A nanobody against a fungal BTB domain

A tyrosine on one of the target's helices marked the site, with a valine, a methionine and a leucine nearby and charged residues beyond them. The target was a BTB domain-containing protein from Mycenaceae, possibly a single domain of it, and the binder was a 113-residue nanobody. All structures and outcomes here came from computation, with no assay behind them.

Target sequence: MSSPPAKRQRTEDAPITRSEIWKRDGSVVLQAANTRFRVHWSILEQSSTVFRYMQALSRPADQPSVDGCPVVEISADPRDVEQLLNALYIPTFLSQKALPLPTVGSLIRLGRKYQFKDLFDSAVARLTDEYPITLEDFDAVRG

Starting nanobody: DVQLVESGGGLVQPGGSLRLSCAASESIIRHPFMAWYRQGPGEQRELVAVINTSGNTGYADSVKGRFTISRDNAKNMVYLLMSNLRPEDTAVYYCNRLGDDPWGQGTQVTVSS

Structure prediction before any mutation:
Amino acid sequence: MSSPPAKRQRTEDAPITRSEIWKRDGSVVLQAANTRFRVHWSILEQSSTVFRYMQALSRPADQPSVDGCPVVEISADPRDVEQLLNALYIPTFLSQKALPLPTVGSLIRLGRKYQFKDLFDSAVARLTDEYPITLEDFDAVRG
Amino acid sequence: DVQLVESGGGLVQPGGSLRLSCAASESIIRHPFMAWYRQGPGEQRELVAVINTSGNTGYADSVKGRFTISRDNAKNMVYLLMSNLRPEDTAVYYCNRLGDDPWGQGTQVTVSS
């Protein structure tokens, strides 16, 4: 129960949705477009040098927070972020016999962008082994 | 509209120095992190240096002690001072807000004996 305080611009201008990926003990909230994901710095940093720099150089005064977690805005498709986080959090995700091509694409795009090197290499191998598509072919249709 | 313009590259002998400049729109430079990347022929872009709004920095191991990233928020500029250059530093150098689109055209650095 809340009184709507004159339809403040922050409520009308930003319809934020929360992903089902919302870890109760998370330490960071990633925001891609209007979708938020609550996850752990330690999981992101372990696999990505970019996120390690983000964590190490993040300042609380430079970022809003939600429930004690800094909100870090990233320029990425939230559907790609969801696949990346599934790959990081679900131990058997990459062990599936056939990952869908859109999922492999998500992992290639974000693995390259945020320098998740091992994940990127695994996704490229899946692309060539399971779909006989080279990285060059994949990159050519992006453009 | 968001623009990044890198400049200051050129041909230099091993052991030399160059200072790269990045002119960025105000919306880009106000991002919490700005970085320099480099890309050699047939390679992927490699993160070499990062700086936050307060001036704290991080460096790839391959350039620590030789490269210095800095920023001038009043002029919307990010810089990379490269010292003691080696042939393996030859690349196109890009400034960017930590992997986000858009990318500039970059500036070529060639270190050749």
């Amino acid at each position: 129960m809340s009184s709507p305080p004159a339809k403040r611009q922050r409520t009308e201008d930003a319809p934020i949705t929360r992903s089902e990926i919302w870890k109760r003990d998370g330490s960071v909230v990633l925001q891609a477009a209007n979708t938020r994901f609550r996850v752990h710095w330690s999981i992101l940093e372990q696999s990505s040098t970019v996120f390690r720099y983000m964590q190490a150089l993040s300042r609380p005064a430079d970022q809003p927070s939600v429930d004690g977690c800094p909100v870090v805005e990233i320029s990425a498709d939230p559907r790609d972020v969801e696949q990346l986080l599934n790959a990081l959090y679900i131990p058997t995700f990459l062990s599936q016999k056939a990952l869908p091509l859109p999922t492999v694409g998500s992992l290639i795009r974000l693995g390259r962008k945020y320098q998740f090197k091992d994940l990127f290499d695994s996704a490229v191998a899946r692309l060539t082994d399971e779909y006989p598509i080279t990285l060059e072919d994949f990159d050519a249709v992006r453009g | 509209d968001v623009q990044l313009v890198e400049s200051g590259g050129g041909l230099v002998q091993p052991g030399g120095s160059l200072r790269l400049s990045c002119a960025a729109s105000e919306s880009i430079i106000r991002h919490p992190f700005m970085a320099w990347y480099r890309q050699g022929p047939g390679e992927q872009r490699e993160l070499v240096a990062v700086i936050n709004t307060s001036g704290n920095t991080g460096y790839a191991d391959s350039v620590k002690g030789r490269f210095t990233i800095s920023r001038d928020n009043a002029k919307n500029m990010v810089y990379l001072l490269m010292s003691n250059l080696r042939p393996e530093d030859t690349a196109v150098y890009y400034c960017n807000r930590l992997g986000d689109d858009p990318w500039g055209q970059g500036t070529q650095v060639t270190v050749s004996s």

Numbering runs sequentially along each chain, without an antibody scheme. At the start, the binder's Phe33, Leu47, Val50 and Leu98 covered a hydrophobic patch formed by the target's Val50, Tyr53, Met54 and Leu57. In each round, a script mutated the best design so far, called the reference, and the variant was compared with it.

1. F33Y did essentially nothing to predicted binding. In CDR1, Phe33 had rested against the target's Met54 and Leu57. Tyrosine kept the Leu57 contact and hydrogen-bonded to the target's Gln63 and Met54 backbone, while the binder's Asn56 lost its bond to the target's Arg59. Gains and losses may have cancelled, and the starting design remained the reference.

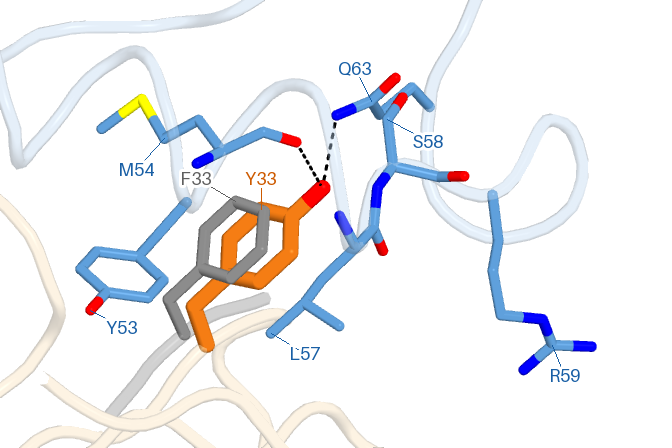
F33Y near the target's Met54, Leu57 and Gln63, with the old side chain in gray, the new one in orange and target residues in blue. These views use one predicted model apiece and draw its polar contacts as dashes; the text follows the consensus of the predictions, so the two can differ.

2. With G58Y and Y59V in place, the target was predicted to be engaged far worse than by the reference. In CDR2, Gly58 had only grazed the target's Tyr53 and Leu57, while the backbone of Tyr59 had hydrogen-bonded to that same Tyr53. The variant could not be placed reliably, so its contacts offered no explanation. Both mutations were dropped.

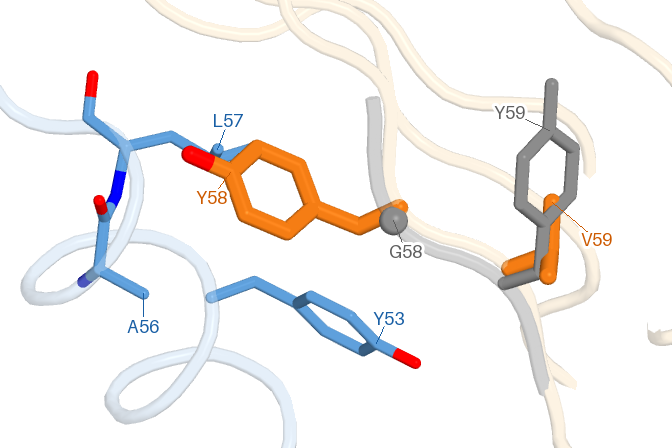
G58Y and Y59V, overlaid on the earlier pose, beside the target's Tyr53, Ala56 and Leu57.

3. F33W with L98V amounted to a downgrade in modelled binding. Phe33 and the CDR3 residue Leu98 had both touched the target's Met54, with Leu98 also reaching the target's Val50. Enlarging one and shortening the other may have spoiled their joint fit, but the new pose was too uncertain to tell. Neither was kept.

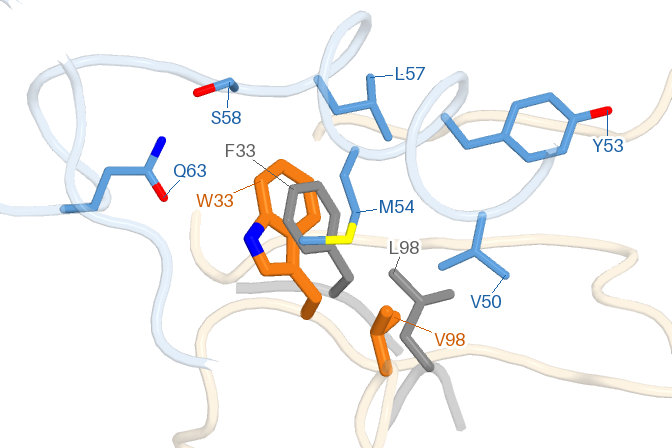
F33W and L98V with the target's Val50, Tyr53, Met54 and Leu57.

4. It seemed that N56Y with D100L left predicted affinity much lower. Asn56 in CDR2 had hydrogen-bonded to the target's Arg59, and Asp100 in CDR3 had formed a salt bridge with the target's Lys113. Leucine cannot make such a bridge, but with paired mutations and no dependable pose, the cause stayed open. The reference stood.

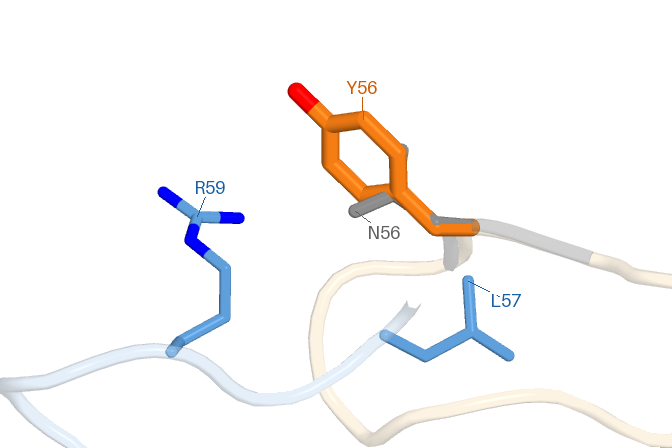
N56Y, overlaid on the earlier pose, near the target's Leu57 and Arg59.

5. The F33L and G99F double mutant was classed as strongly affinity-reducing in the prediction. It removed the ring lying against the target's Met54 and Leu57 and added one in CDR3, where Gly99 had just brushed the target's Lys113. No convincing binding mode emerged to show which mattered, and both were discarded.

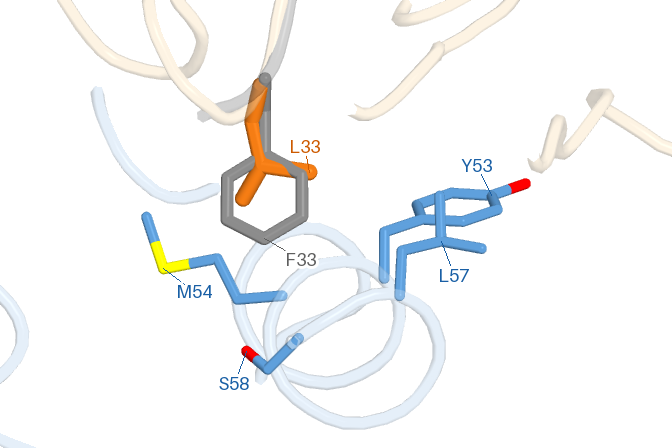
F33L, overlaid on the earlier pose, with the target's Tyr53, Met54 and Leu57.

6. Evaluated next, G58E helped computed binding. Where glycine had hardly reached the target, glutamate lay against the target's Ala56 and Leu57. No salt bridge appeared, so the benefit plausibly came from its methylene groups covering the edge of the hydrophobic patch. The G58E design became the reference.

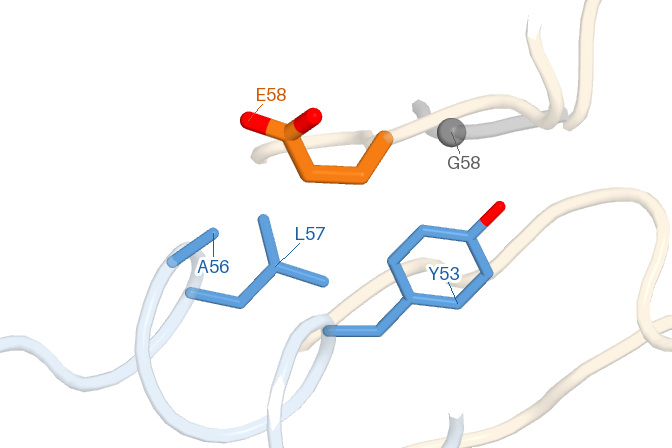
G58E beside the target's Tyr53, Ala56 and Leu57.

7. E58Y sharply reduced predicted binding. The glutamate's packing against the target's Ala56 and Leu57 gave way to a complex with no trustworthy pose. Tyrosine here had also fared badly in round 2, suggesting that this spot suited a flexible chain better than a rigid ring. Glu58 stayed.

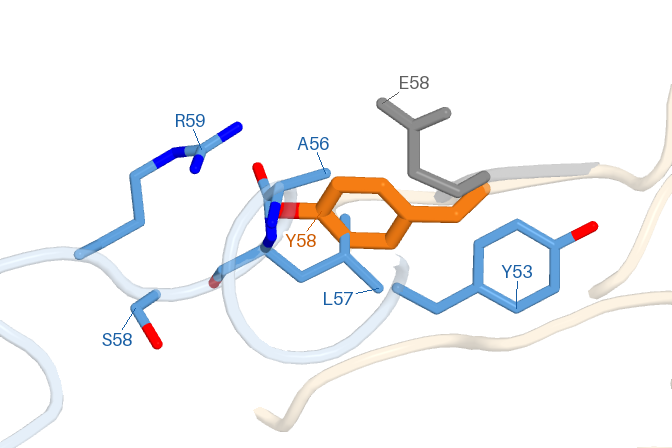
E58Y, overlaid on the earlier pose, near the target's Tyr53, Ala56 and Leu57.

8. With G99Y, modelled engagement of the target was worse than with the reference. Glycine had scarcely met the target's Lys113, whereas tyrosine touched the target's Val50, Met54, Ile74, Lys113 and Tyr114. It also hydrogen-bonded to the target's Glu73 backbone and, through its own backbone, to Lys113. These richer contacts did not explain the loss, although fitting the ring may have strained CDR3. The mutation was set aside.

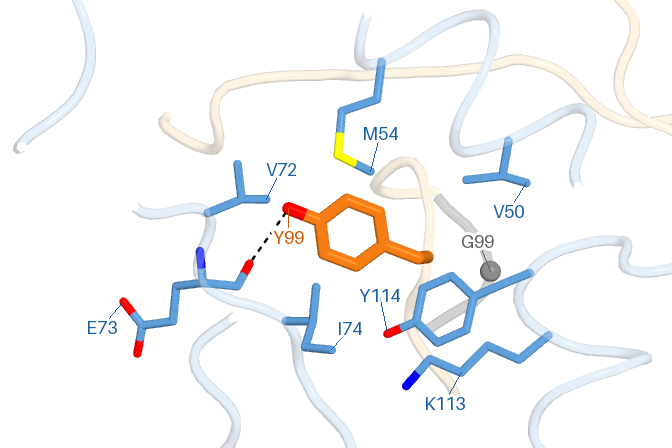
G99Y among the target's Val50, Met54, Glu73, Ile74, Lys113 and Tyr114.

9. F33D was a large downgrade to predicted binding. Aspartate still touched the target's Leu57 but no longer reached Met54, and the binder's Asn52 lost its hydrogen bond to the Leu57 backbone. A short, charged side chain is costly to bury and was probably a poor cover for this nonpolar surface. Phe33 was retained.

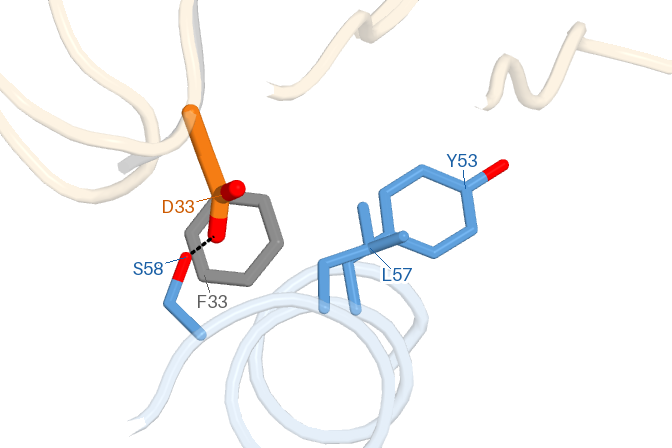
F33D near the target's Tyr53, Leu57 and Ser58, with the old binder overlaid on the new pose.

10. G99A with D100F appeared to leave computed affinity higher. Ala99 settled against the target's Tyr114, while Phe100 kept the aspartate's contact with the target's Ser75 but gave up the Lys113 salt bridge. Elsewhere, the binder's Gln44 hydrogen-bonded to the target's Arg112 and touched Phe120, and the binder's Ser54 bonded to the target's Arg59. Neither mutation could be credited alone, but a salt bridge from position 100 was evidently dispensable. Both entered the reference.

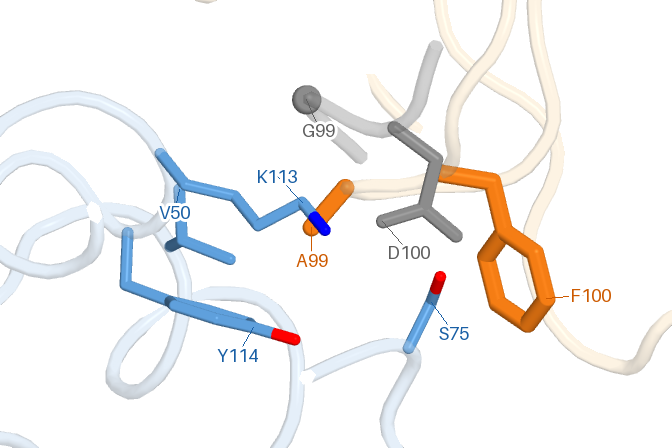
G99A and D100F with the target's Ser75, Lys113 and Tyr114.

11. The prediction put L98F in the affinity-reducing class. Phenylalanine kept the leucine's contacts with the target's Val50 and Met54 and added Tyr53. The binder's Ala99 and Phe100 also gained contacts, with the target's Lys113 and Glu73 respectively. However, the binder's Ala60 lost its backbone hydrogen bond to the target's Tyr53, so the larger ring may have disturbed the fit around that residue. Leu98 stayed.

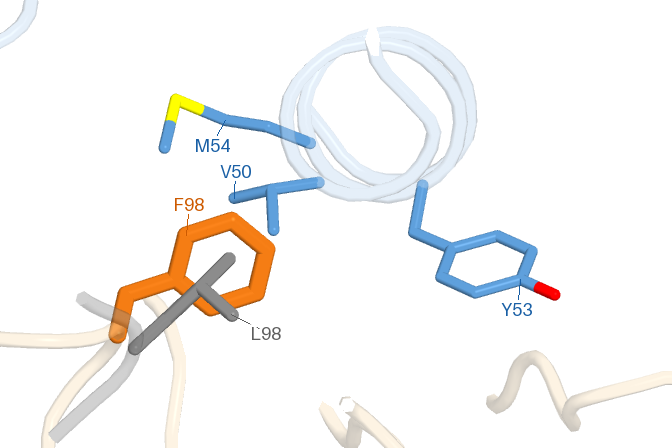
L98F against the target's Val50, Tyr53 and Met54.

12. When F33M and D101M were evaluated together, they hurt modelled binding. Met33 touched the target's Met54, Leu57 and Ser58, as phenylalanine had in the reference. In CDR3, Asp101 had formed a salt bridge with the target's Lys113, while Met101 found no lasting partner. The binder's Ser54 also lost its packing against the target's Arg59. The missing charge pair was a plausible cause, but so was the missing ring, and neither mutation was kept.

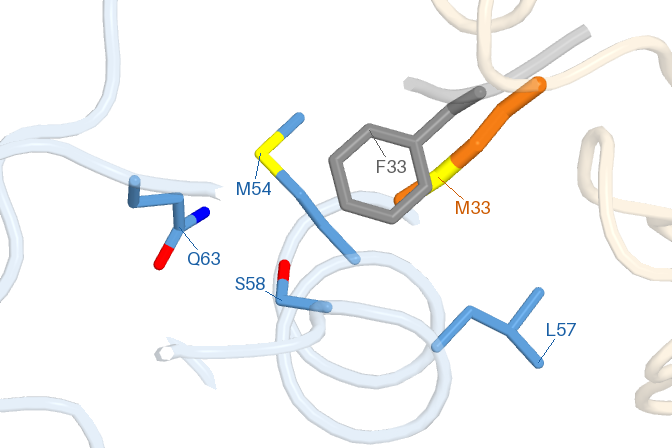
F33M with the target's Met54, Leu57, Ser58 and Gln63.

13. The CDR2 pair V50L and Y59W greatly reduced predicted binding. The binder's Leu50 met the target's Tyr53 and Leu57 as valine had, and Trp59 preserved the backbone hydrogen bond to Tyr53. Only the packing of the binder's Ser54 on the target's Arg59 disappeared, which hardly accounted for so large a drop. The reference was unchanged.

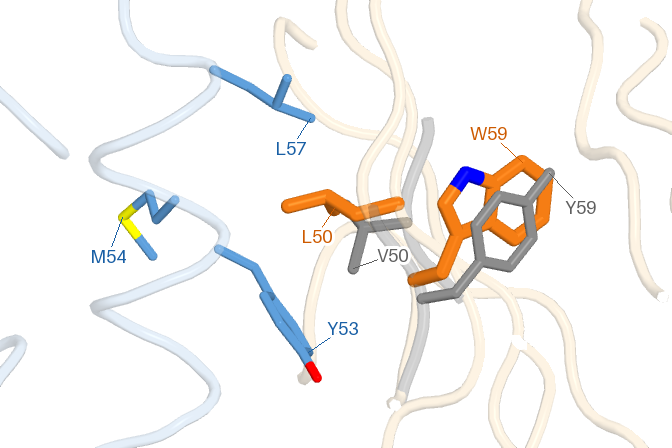
V50L and Y59W near the target's Tyr53, Met54 and Leu57.

14. With E58T and L98F in place, computed engagement was far poorer than with the reference. Threonine touched the target's Tyr53 and Leu57 but missed Ala56, which glutamate had reached, and Phe98 again added Tyr53 to its contacts. The binder's Tyr59 lost its backbone bond to the target's Tyr53, and the binder's Ser54 slipped off the target's Arg59. Because L98F alone had cost less, shortening residue 58 probably added to the damage. Both were rejected.

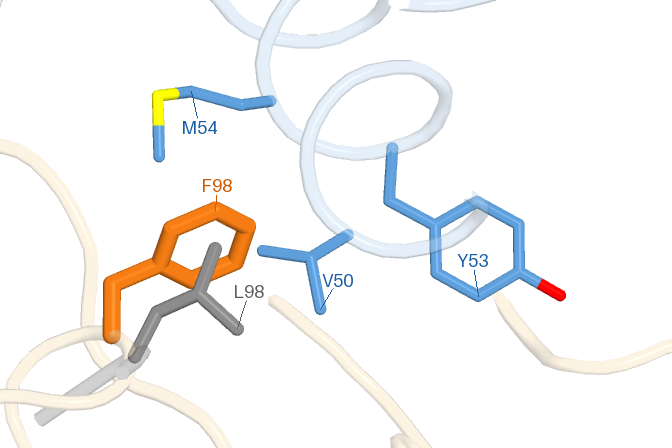
L98F, in the double mutant, beside the target's Val50, Tyr53 and Met54.

15. L98Y was a steep downgrade in predicted binding. Leucine had nestled against the target's Val50 and Met54, whereas the tyrosine variant had no reliable placement. Together with round 11, this suggested limited room for a ring, with a hydroxyl perhaps even less welcome on a nonpolar surface. Leu98 was retained.

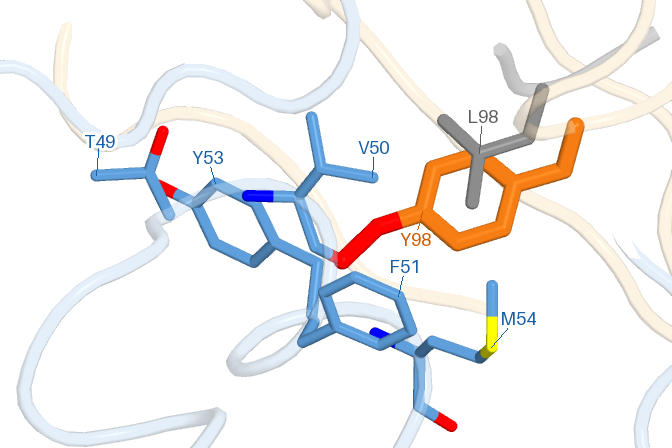
L98Y with the target's Thr49, Val50, Tyr53 and Met54.

16. H31F seemed to raise predicted affinity. Neither histidine nor phenylalanine at this CDR1 position made persistent contact with the target. Elsewhere, the binder's Thr53 met the target's Asp62, the binder's Arg97 formed a salt bridge with the target's Glu73, and Phe100 packed against that glutamate. The binder's Gln44 left the target's Phe120. The effect was presumably indirect, perhaps through how the loops sat, and H31F joined the reference.

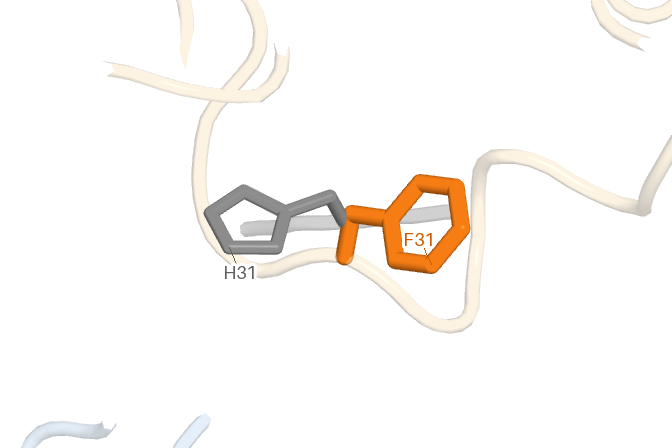
H31F, with no target residue close enough to be drawn.

17. F33I was classed as lowering computed affinity. Isoleucine kept the target's Met54 and Leu57 but lost Ser58, and the binder's Thr53 and Arg97 lost their contacts with the target's Asp62 and Glu73. Contacts gained by the binder's Gln44 and Ala99, with the target's Phe120 and Lys113, did not compensate. Hydrophobicity alone seemed insufficient at position 33, and phenylalanine stayed.

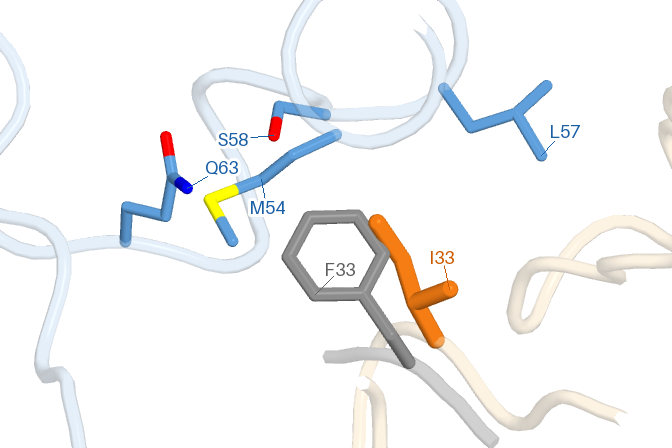
F33I near the target's Met54, Leu57, Ser58 and Gln63.

The best design overall came from round 16 and carried H31F, G58E, G99A and D100F. It had a confidently modelled interface and was predicted to bind far better than the starting nanobody.

Final nanobody: DVQLVESGGGLVQPGGSLRLSCAASESIIRFPFMAWYRQGPGEQRELVAVINTSGNTEYADSVKGRFTISRDNAKNMVYLLMSNLRPEDTAVYYCNRLAFDPWGQGTQVTVSS

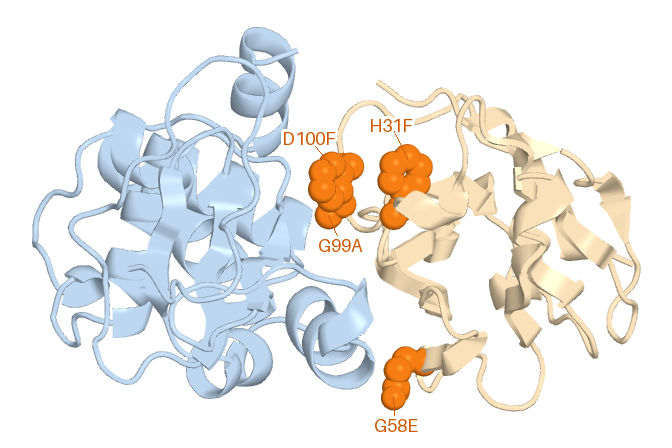
The whole final complex, with the target in pale blue, the binder in pale orange and the side chains that differ from the start as orange spheres.

The predictions favored a binder that closely covered the target's Val50, Tyr53, Met54 and Leu57. On the binder, that meant phenylalanine or tyrosine at 33, leucine at 98 and a long, flexible glutamate at 58, supported by Leu47 and Val50. Hydrogen bonds framed the patch, running from the backbones of the binder's Tyr59 and Ala60 to the target's Tyr53, and from the binder's Asn52 to the target's Leu57 backbone.

In CDR3, the favored combination was a small Ala99 against the target's Tyr114 and an aromatic Phe100 along the target's Glu73, Ile74 and Ser75. The binder's Arg97 and Asp101 paired with the target's Glu73 and Lys113, though neither was tested alone. Phe31 was favored without touching the target.

The predictions argued against aspartate or isoleucine at the binder's position 33, tyrosine at 58 or 99, and phenylalanine or tyrosine at 98. Extra bulk often added contacts while lowering predicted binding, so a side chain's fit appeared to matter more than how much of the target it touched.